# Designing a minibinder for molybdopterin synthase

The target is the catalytic subunit of molybdopterin synthase from Alphaproteobacteria, an enzyme that helps make the molybdenum cofactor.

Target sequence: MSVIVSEDALNAGTLLSQFEANTKNAGGVVSFSGIVRGQKGENKVRALLLQSYSPLTENGIQAAVEDAKQRWPLTSVLVHHRIGEIQVGETIVFVATASEHRRDAFEAADFLMDYLKTEAVFWKKEITETAETWIEPRKEDYQDKLRWN

Starting binder, a helical protein of 92 residues: QSARLKLLLMAARALRKFAHERGLDLEEFEFLIEFMLLMIEDGEPYSYEDFEEAAEEFGLGDDFVDVIGEEGFEEFAELAREVAEEFEEELR

The predicted pose of the binder on its target:
């Protein structure tokens, strides 16, 4: 199973160890862990609330994984994305890719993260001390996605 | 085919803010996606009355229709045009 979207807490170290144990003949393994950050100053983020639309969200991520496999000769791919309420400092996403040559693993992981930050169907709400606000992907995130066109 | 999945994903992204602003639930959001795809795939003009009838057939009540309203439907239709244009550009 390449794609998991769930409320379960993520342990990046455990996920990476399991991924490497299941990957054979890989020359490179790349992983990325996204962590919820608090903003300093006036608008301190306390948590994020993520919602998905099952199974459309999962199907979209799976299609992105299949696209990555067509673009790069990957031996393994894993995408774990968390949903629900996620506190500052907690891991929200884990992506791992493996390939014979490291360049392919790096590029595929970068490609998948650009998809997850923009096109993946998630609703994100920032929760601060004073407000809760639904947010959209940033303009820079969309421009980063365009690199793969 | 992946073209229909791509269109569904584009519609969902486009409708995210629209739905949140109106406090819509997931069933109501699902209806909006399906009706947007209907408008885009048919390529024909749909009226607010068509929207109301489709919502009723989907099982949505008068409260949903009232929350959207005629002005909301016009905004929705503009979003549909934008999605259709973006989708066409990605096909060449």
């Amino acid at each position: 199973m390449s794609v998991i979207v769930s409320e379960d807490a993520l342990n990046a170290g455990t996920l990476l160890s399991q991924f490497e144990a299941n990957t054979k003949n890989a020359g490179g393994v790349v992983s990325f862990s996204g962590i919820v950050r608090g903003q300093k100053g006036e608008n301190k983020v306390r948590a994020l609330l993520l919602q998905s639309y099952s199974p459309l969200t999962e199907n979209g991520i799976q299609a992105a994984v299949e696209d990555a496999k067509q673009r790069w000769p990957l031996t393994s791919v894993l995408v774990h994305h968390r949903i629900g309420e996620i506190q500052v400092g907690e891991t929200i996403v884990f992506v791992a890719t493996a390939s014979e040559h490291r360049r392919d693993a790096f590029e595929a992981a970068d490609f998948l993260m650009d998809y997850l930050k923009t096109e993946a169907v998630f609703w994100k709400k920032e929760i601060t001390e004073t407000a809760e606000t639904w947010i959209e992907p940033r303009k820079e995130d969309y421009q980063d996605k365009l690199r793969w066109n | 085919q992946s073209a229909r999945l791509k269109l569904l994903l584009m519609a969902a992204r486009a409708l995210r803010k629209f739905a949140h602003e109106r406090g819509l639930d997931l069933e109501e959001f699902e209806f909006l996606i399906e009706f947007m795809l209907l408008m885009i795939e048919d390529g024909e003009p749909y009226s607010y009355e068509d929207f109301e009838e489709a919502a009723e057939e989907f099982g949505l009540g008068d409260d949903f229709v009232d929350v959207i309203g005629e002005e909301g439907f016009e905004e929705f239709a503009e979003l549909a045009r934008e999605v259709a244009e973006e989708f066409e550009e990605e096909l060449r």

The target's site spans a helix bearing Leu56, Asn59 and Gly60, strands bearing Gln51, Trp123 and Trp134, and loops bearing Tyr53, Val121 and Glu136. Every structure and outcome here is computed, and none has been confirmed by experiment.

Each step makes substitutions in the current lead, the best binder so far.

## The surface around the target's tryptophans

Problem: Could you tell me whether F29K, in the binder's second helix, improves predicted affinity?

Solution: Yes, greatly, and it becomes the current lead. Phe29 only rests against the target's Trp123. Lysine keeps that contact and adds a hydrogen bond to the target's Gln51, so a long carbon chain with a polar tip seems well suited here. The binder's Ile33 also reaches Trp123, and its Glu34 gains a hydrogen bond to the target's Tyr53.

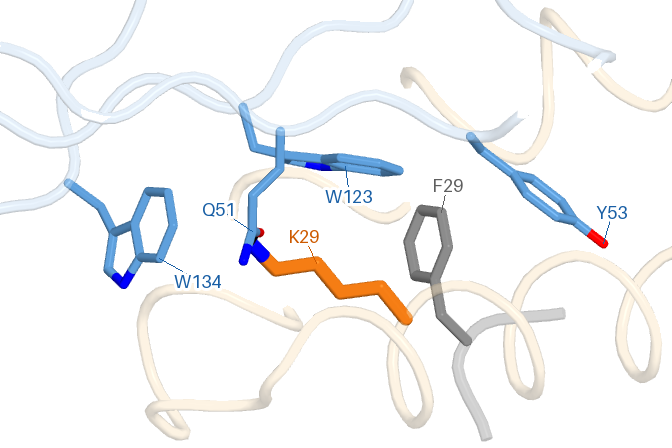
F29K near the target's Gln51, Tyr53 and Trp123, with the old side chain gray, the new one orange and target residues blue. The close-ups each come from a single predicted structure, whose polar contacts are dashed; the text goes by what most predictions agree on, which may be fewer bonds.

Problem: Does H20Y, in the first helix, make a better or a worse binder?

Solution: Neither; predicted binding stays comparable, so His20 remains. Both rings lie against the target's Trp123 and Trp134. Histidine hydrogen-bonds to the target's Glu136, while tyrosine bonds to the backbone of Lys124 and Ile135, apparently an even trade.

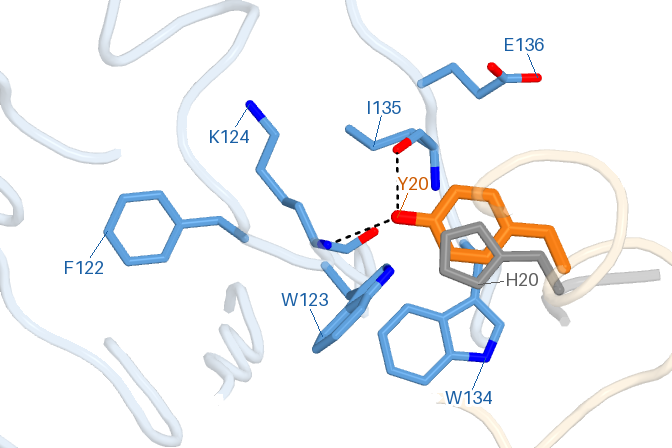
H20Y with the target's Trp123, Lys124, Trp134, Ile135 and Glu136.

## The middle of the first helix

Problem: Would the A12V variant bind better or worse than the current lead?

Solution: Far worse, by prediction. Ala12 sits against the target's Val121, and with valine the complex cannot be modelled reliably. A branched side chain probably does not fit here.

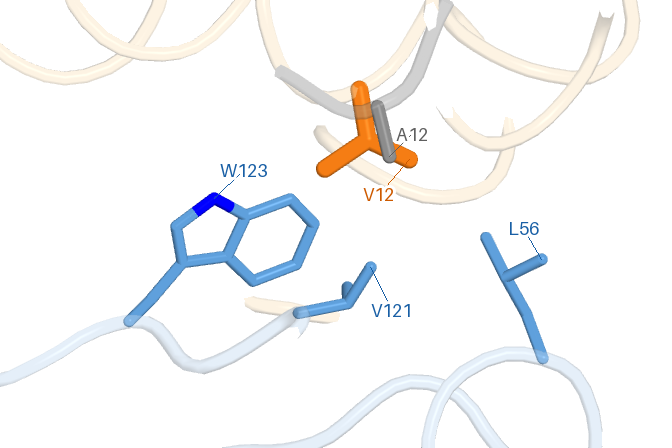
A12V with the target's Leu56, Val121 and Trp123.

Problem: Does R16E improve the binder's affinity?

Solution: No, predicted affinity drops sharply. Arg16 hydrogen-bonds to the target's Tyr142 and the backbone of Thr118 and Ala120, and lies along Glu136 and Pro137. Glutamate merely touches Trp123, and the binder's His20 loses its bond to Glu136. A shorter, negative side chain cannot donate arginine's hydrogen bonds and may be repelled by Glu136.

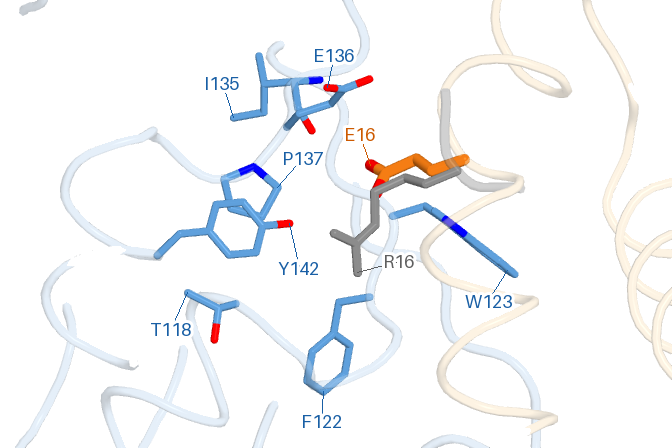
R16E with the target's Thr118, Trp123, Glu136, Pro137 and Tyr142.

Problem: Does L9F turn this into a better or a worse binder?

Solution: A much worse one, as modelled. Leu9 nestles against the target's Leu56 and Gly60, whereas phenylalanine yields no trustworthy binding arrangement. Its rigid ring may be too bulky so close to the target's helix.

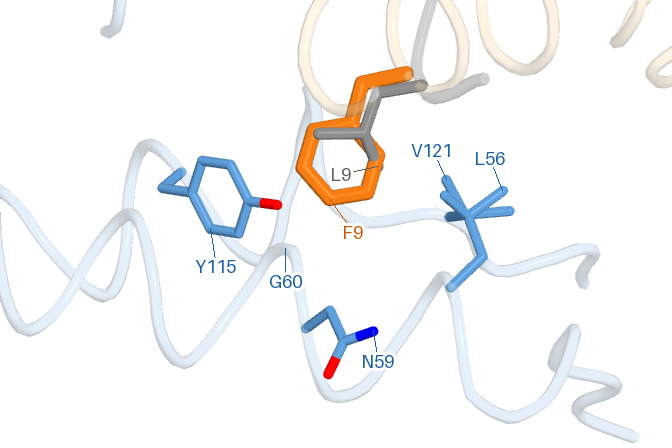
L9F with the target's Leu56, Asn59, Gly60 and Val121.

Problem: Would R13W bind better or worse than the current lead?

Solution: It is expected to bind far worse. Arg13 lies against the target's Glu119, while tryptophan meets Tyr142 instead. Losing a positive charge beside an acid plausibly costs more than the aromatic contact returns.

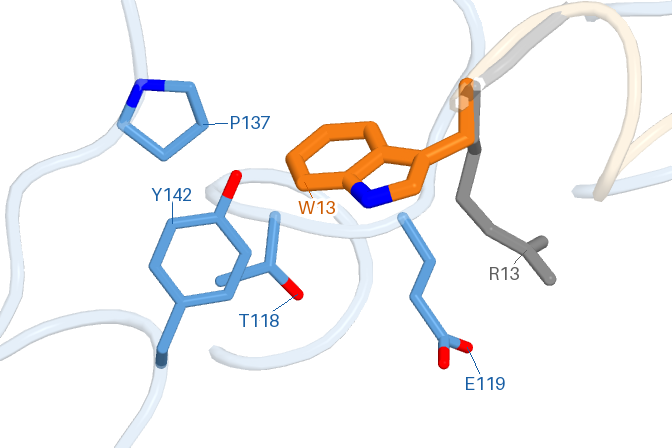
R13W with the target's Glu119 and Tyr142.

## The first two helices and their connecting loop

Problem: Do K17R in the first helix and I33S in the second together improve affinity?

Solution: No, predicted affinity drops. Either basic residue at 17 only grazes the target's Glu136. Ile33 covers the target's Tyr53 and Trp123, but serine just brushes Tyr53. The binder's His20 also loses its bond to Glu136, though Arg13 gains one to the backbone of Glu119. Lost hydrophobic packing is a likely cause, but this step cannot separate the substitutions.

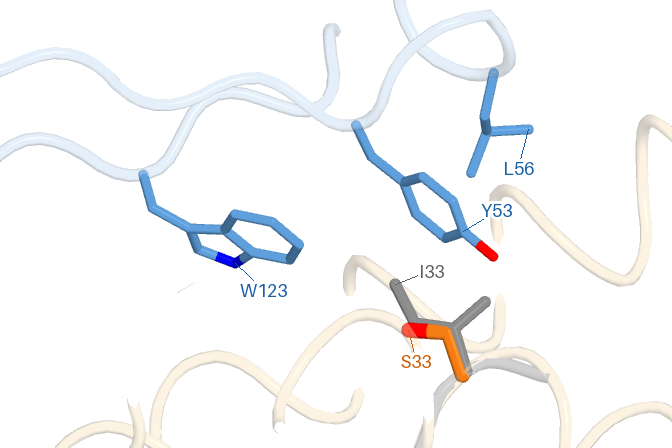
I33S with the target's Tyr53, Leu56 and Trp123.

Problem: Could you assess whether G23D, in the connecting loop, makes a better or a worse binder?

Solution: A better one by prediction, and it becomes the current lead. Gly23 has no lasting contact with the target, while aspartate hydrogen-bonds to the target's Trp134. A carboxylate is a good acceptor for tryptophan's ring NH, which may explain the gain.

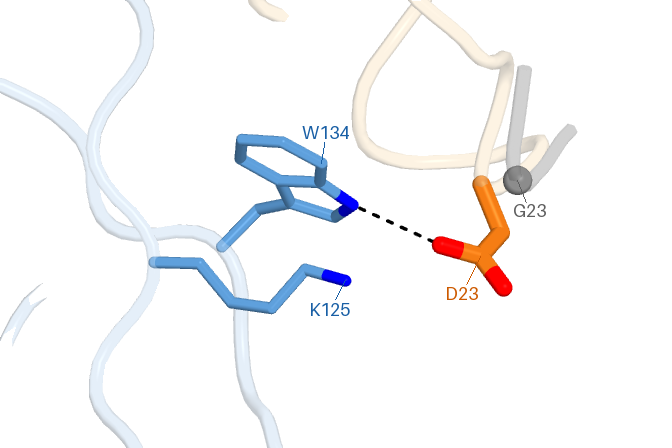
G23D with the target's Lys125 and Trp134.

Problem: Would a variant with L26Y and K29T, both in the second helix, bind better or worse?

Solution: Far worse than the current lead, as computed. Leu26 contacts the target's Gln51 and Trp123; tyrosine swaps Trp123 for Tyr53. Thr29 touches Tyr53 and Trp123 but lacks lysine's bond to Gln51. The binder's Ile33 loses both aromatic partners, and its Arg16 loses the bond to Tyr142. The interface seems to shift, and neither substitution can be blamed alone.

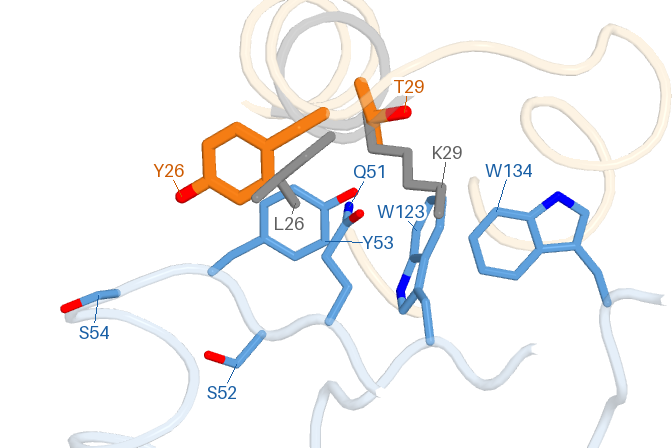
L26Y and K29T with the target's Gln51, Tyr53 and Trp123.

## The fourth helix, the N-terminus and the Tyr53–Leu56 patch

Problem: Does V67A, in the fourth helix, improve affinity?

Solution: No, predicted affinity is steady, and Val67 stays. Neither residue makes consistent contact with the target, so trimming this side chain probably leaves the interface alone.

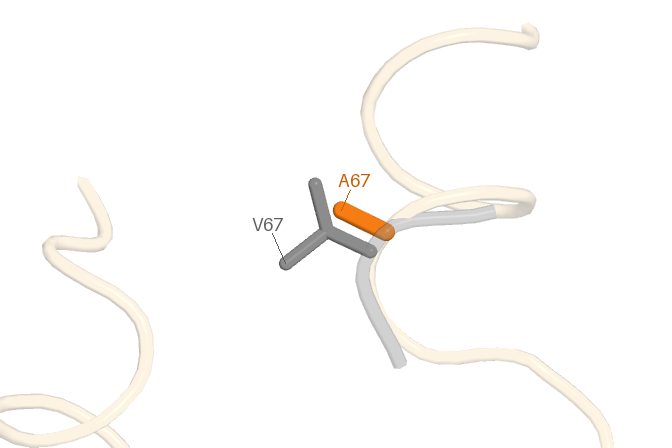
V67A, with no target residue close enough to draw.

Problem: Do Q1M at the N-terminus and E34D in the second helix make a better or a worse binder?

Solution: A better one, as modelled, and both join the current lead. Met1, like Gln1, only skims the target's Ala63. Asp34 keeps glutamate's hydrogen bond to the target's Tyr53 and also packs against that residue. The shorter acid may fit more snugly, but the credit belongs to the pair.

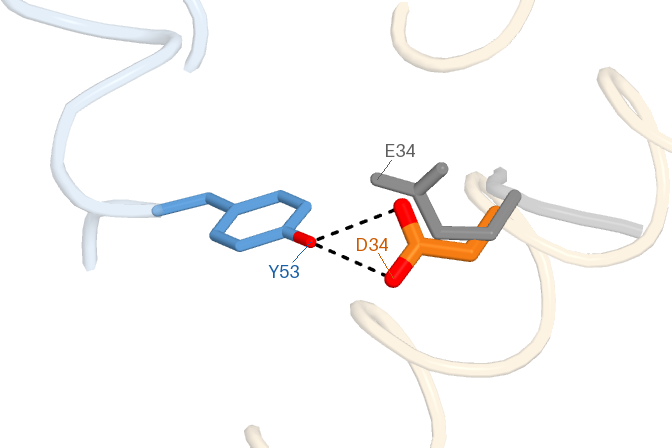
E34D with the target's Tyr53.

Problem: Would L5F, early in the first helix, bind better or worse than the current lead?

Solution: Worse, by prediction. Leu5 rests on the target's Asn59, and phenylalanine touches Leu56 as well. The binder's Arg13 gains a bond to the backbone of Glu119, but its Asp34 stops packing against Tyr53. The larger ring may nudge the binder out of place.

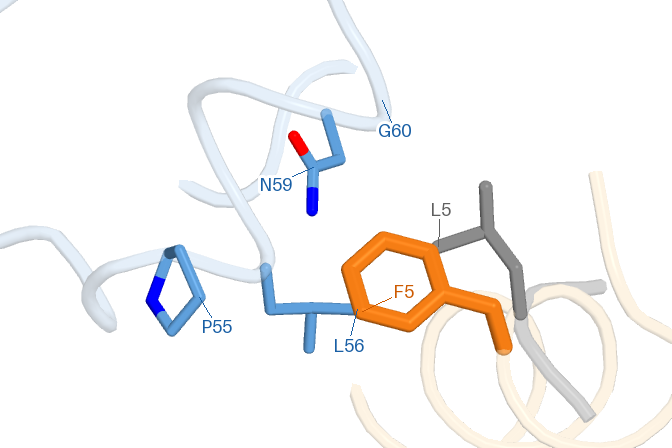
L5F with the target's Leu56 and Asn59.

Problem: Can you tell me whether L8M, in the same helix, improves affinity?

Solution: No, computed affinity is steady, so Leu8 stays. Both flexible hydrophobic side chains meet the target's Leu56. The binder's Asp34 again loses its packing on Tyr53, so that loss alone need not be costly.

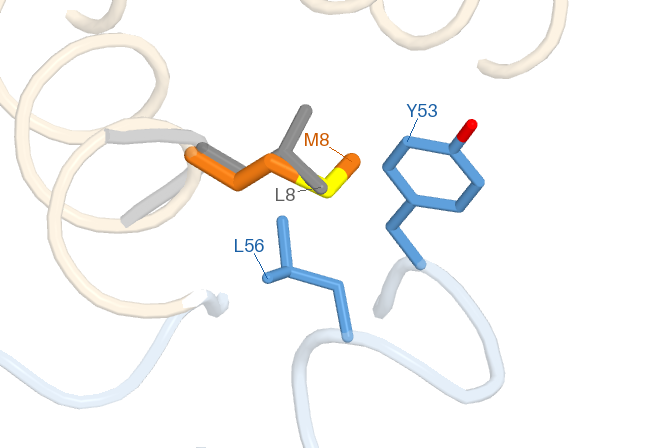
L8M with the target's Tyr53 and Leu56.

Problem: Does L5N make a better or a worse binder?

Solution: A worse one, as predicted. Leucine's firm contact with the target's Asn59 gives way to faint ones with Asn59 and Leu56. With both polar asparagine and bulky phenylalanine faring worse, this position seems to suit a medium-sized hydrophobic residue.

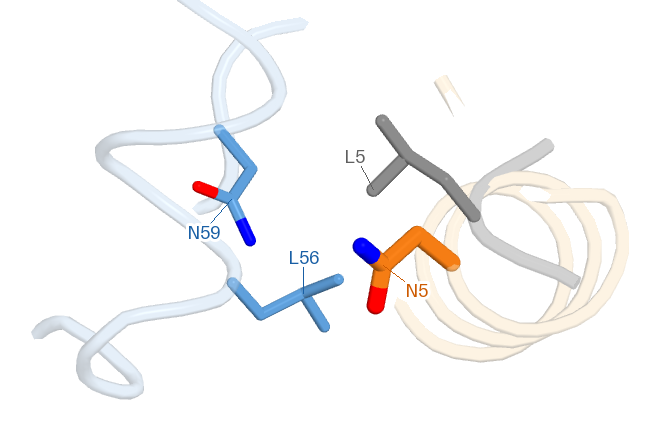
L5N with the target's Leu56 and Asn59.

## The helices facing Glu136 and the target's aromatic residues

Problem: Would a variant with K17G and I33K bind better or worse than the current lead?

Solution: It is predicted to bind far worse. Gly17 replaces a faint contact with the target's Glu136 with a backbone hydrogen bond. Lys33 keeps the target's Tyr53 but trades Trp123 for Leu56. The binder's Leu26 leaves Trp123, and its Asp34 leaves Tyr53. Glycine can weaken a helix and lysine brings charge to a hydrophobic patch, so either may be responsible.

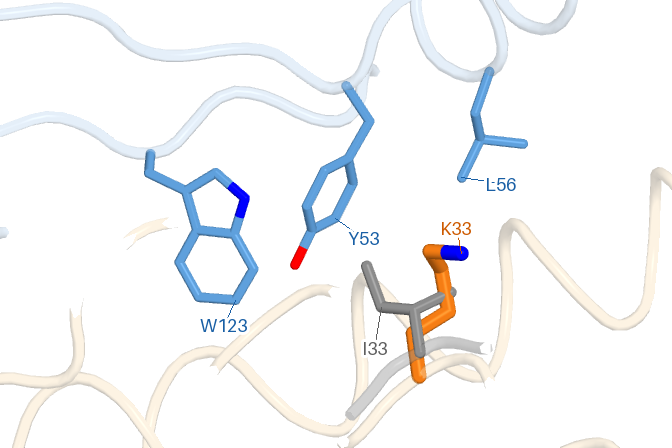
I33K with the target's Tyr53, Leu56 and Trp123.

Problem: Does E27K, in the second helix, improve affinity?

Solution: No, modelled affinity is steady, and Glu27 is kept. Neither side chain engages the target consistently, which probably explains why reversing the charge matters so little.

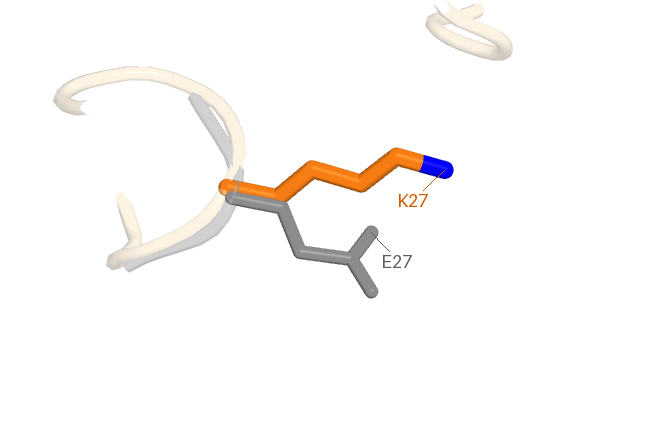
E27K, with no target residue near enough to show.

Problem: Does K29A make a better or a worse binder?

Solution: A much worse one, by prediction. Alanine still touches the target's Trp123 but cannot bond to Gln51. The binder's Leu26 loses Trp123, and its Arg16 loses Pro137 and Tyr142. Every other residue tried at 29 lacks lysine's bond to Gln51, suggesting that this bond helps hold the binder in position.

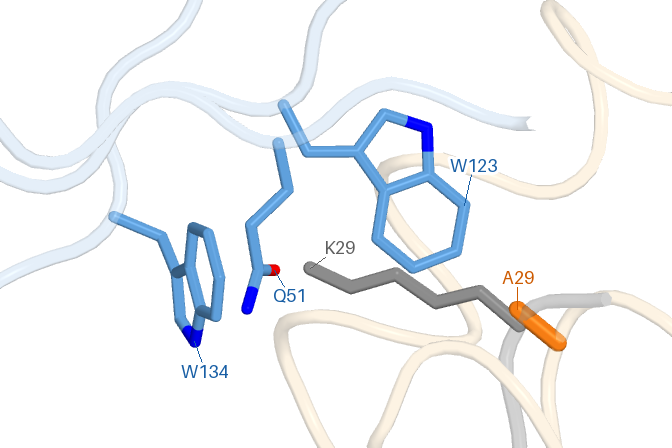
K29A with the target's Gln51, Trp123 and Trp134.

Problem: Would K17R alone bind better or worse than the current lead?

Solution: Neither; predicted binding is about the same, and Lys17 stays. Both residues only graze the target's Glu136. This points to I33S as the cause of the earlier pair's decline, although the lead has changed since then.

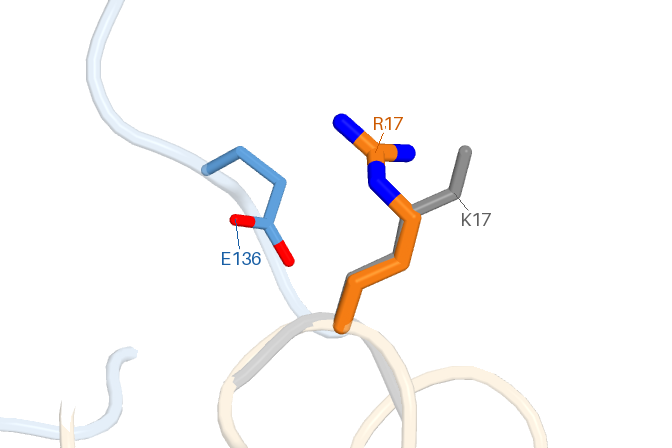
K17R with the target's Glu136.

## What the target wants across the interface

The best design carries Q1M, G23D, F29K and E34D. It is predicted to bind far better than the starting binder, with a confidently modelled interface.

Final sequence: MSARLKLLLMAARALRKFAHERDLDLEEKEFLIDFMLLMIEDGEPYSYEDFEEAAEEFGLGDDFVDVIGEEGFEEFAELAREVAEEFEEELR

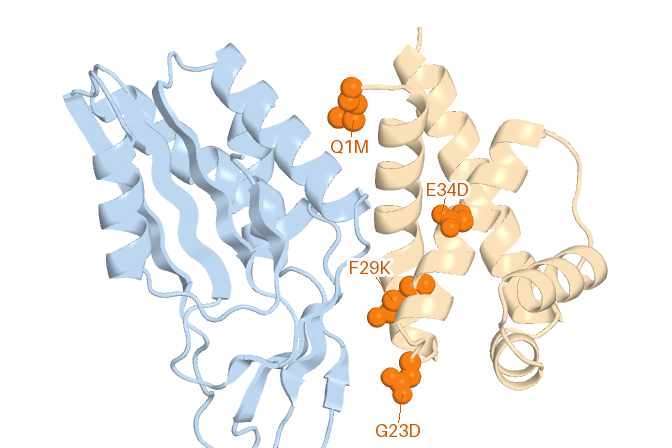
The whole final complex, with the target pale blue, the binder pale orange and side chains that differ from the start as orange spheres.

Along the binder's first helix, the predictions favor closely fitted hydrophobic residues: leucine at 5 and 9, leucine or methionine at 8, and small alanine at 12. They favor arginine at 13 beside the target's Glu119, and at 16 for hydrogen bonds to the target's backbone and Tyr142. Histidine or tyrosine serves at 20, against the target's tryptophans.

Further along, they favor aspartate at 23 to bond with the target's Trp134, and lysine at 29 to pack on Trp123 while bonding to Gln51. The binder's Leu26 and Ile33 supply hydrophobic packing, and its Asp34 bonds to the target's Tyr53, though these were changed only in pairs. The single substitutions at 17, 27 and 67 matter little.

The predictions argue against extra bulk at 5, 9 and 12, asparagine at 5, tryptophan at 13, an acid at 16, loss of lysine at 29 and, less certainly, a polar residue at 33.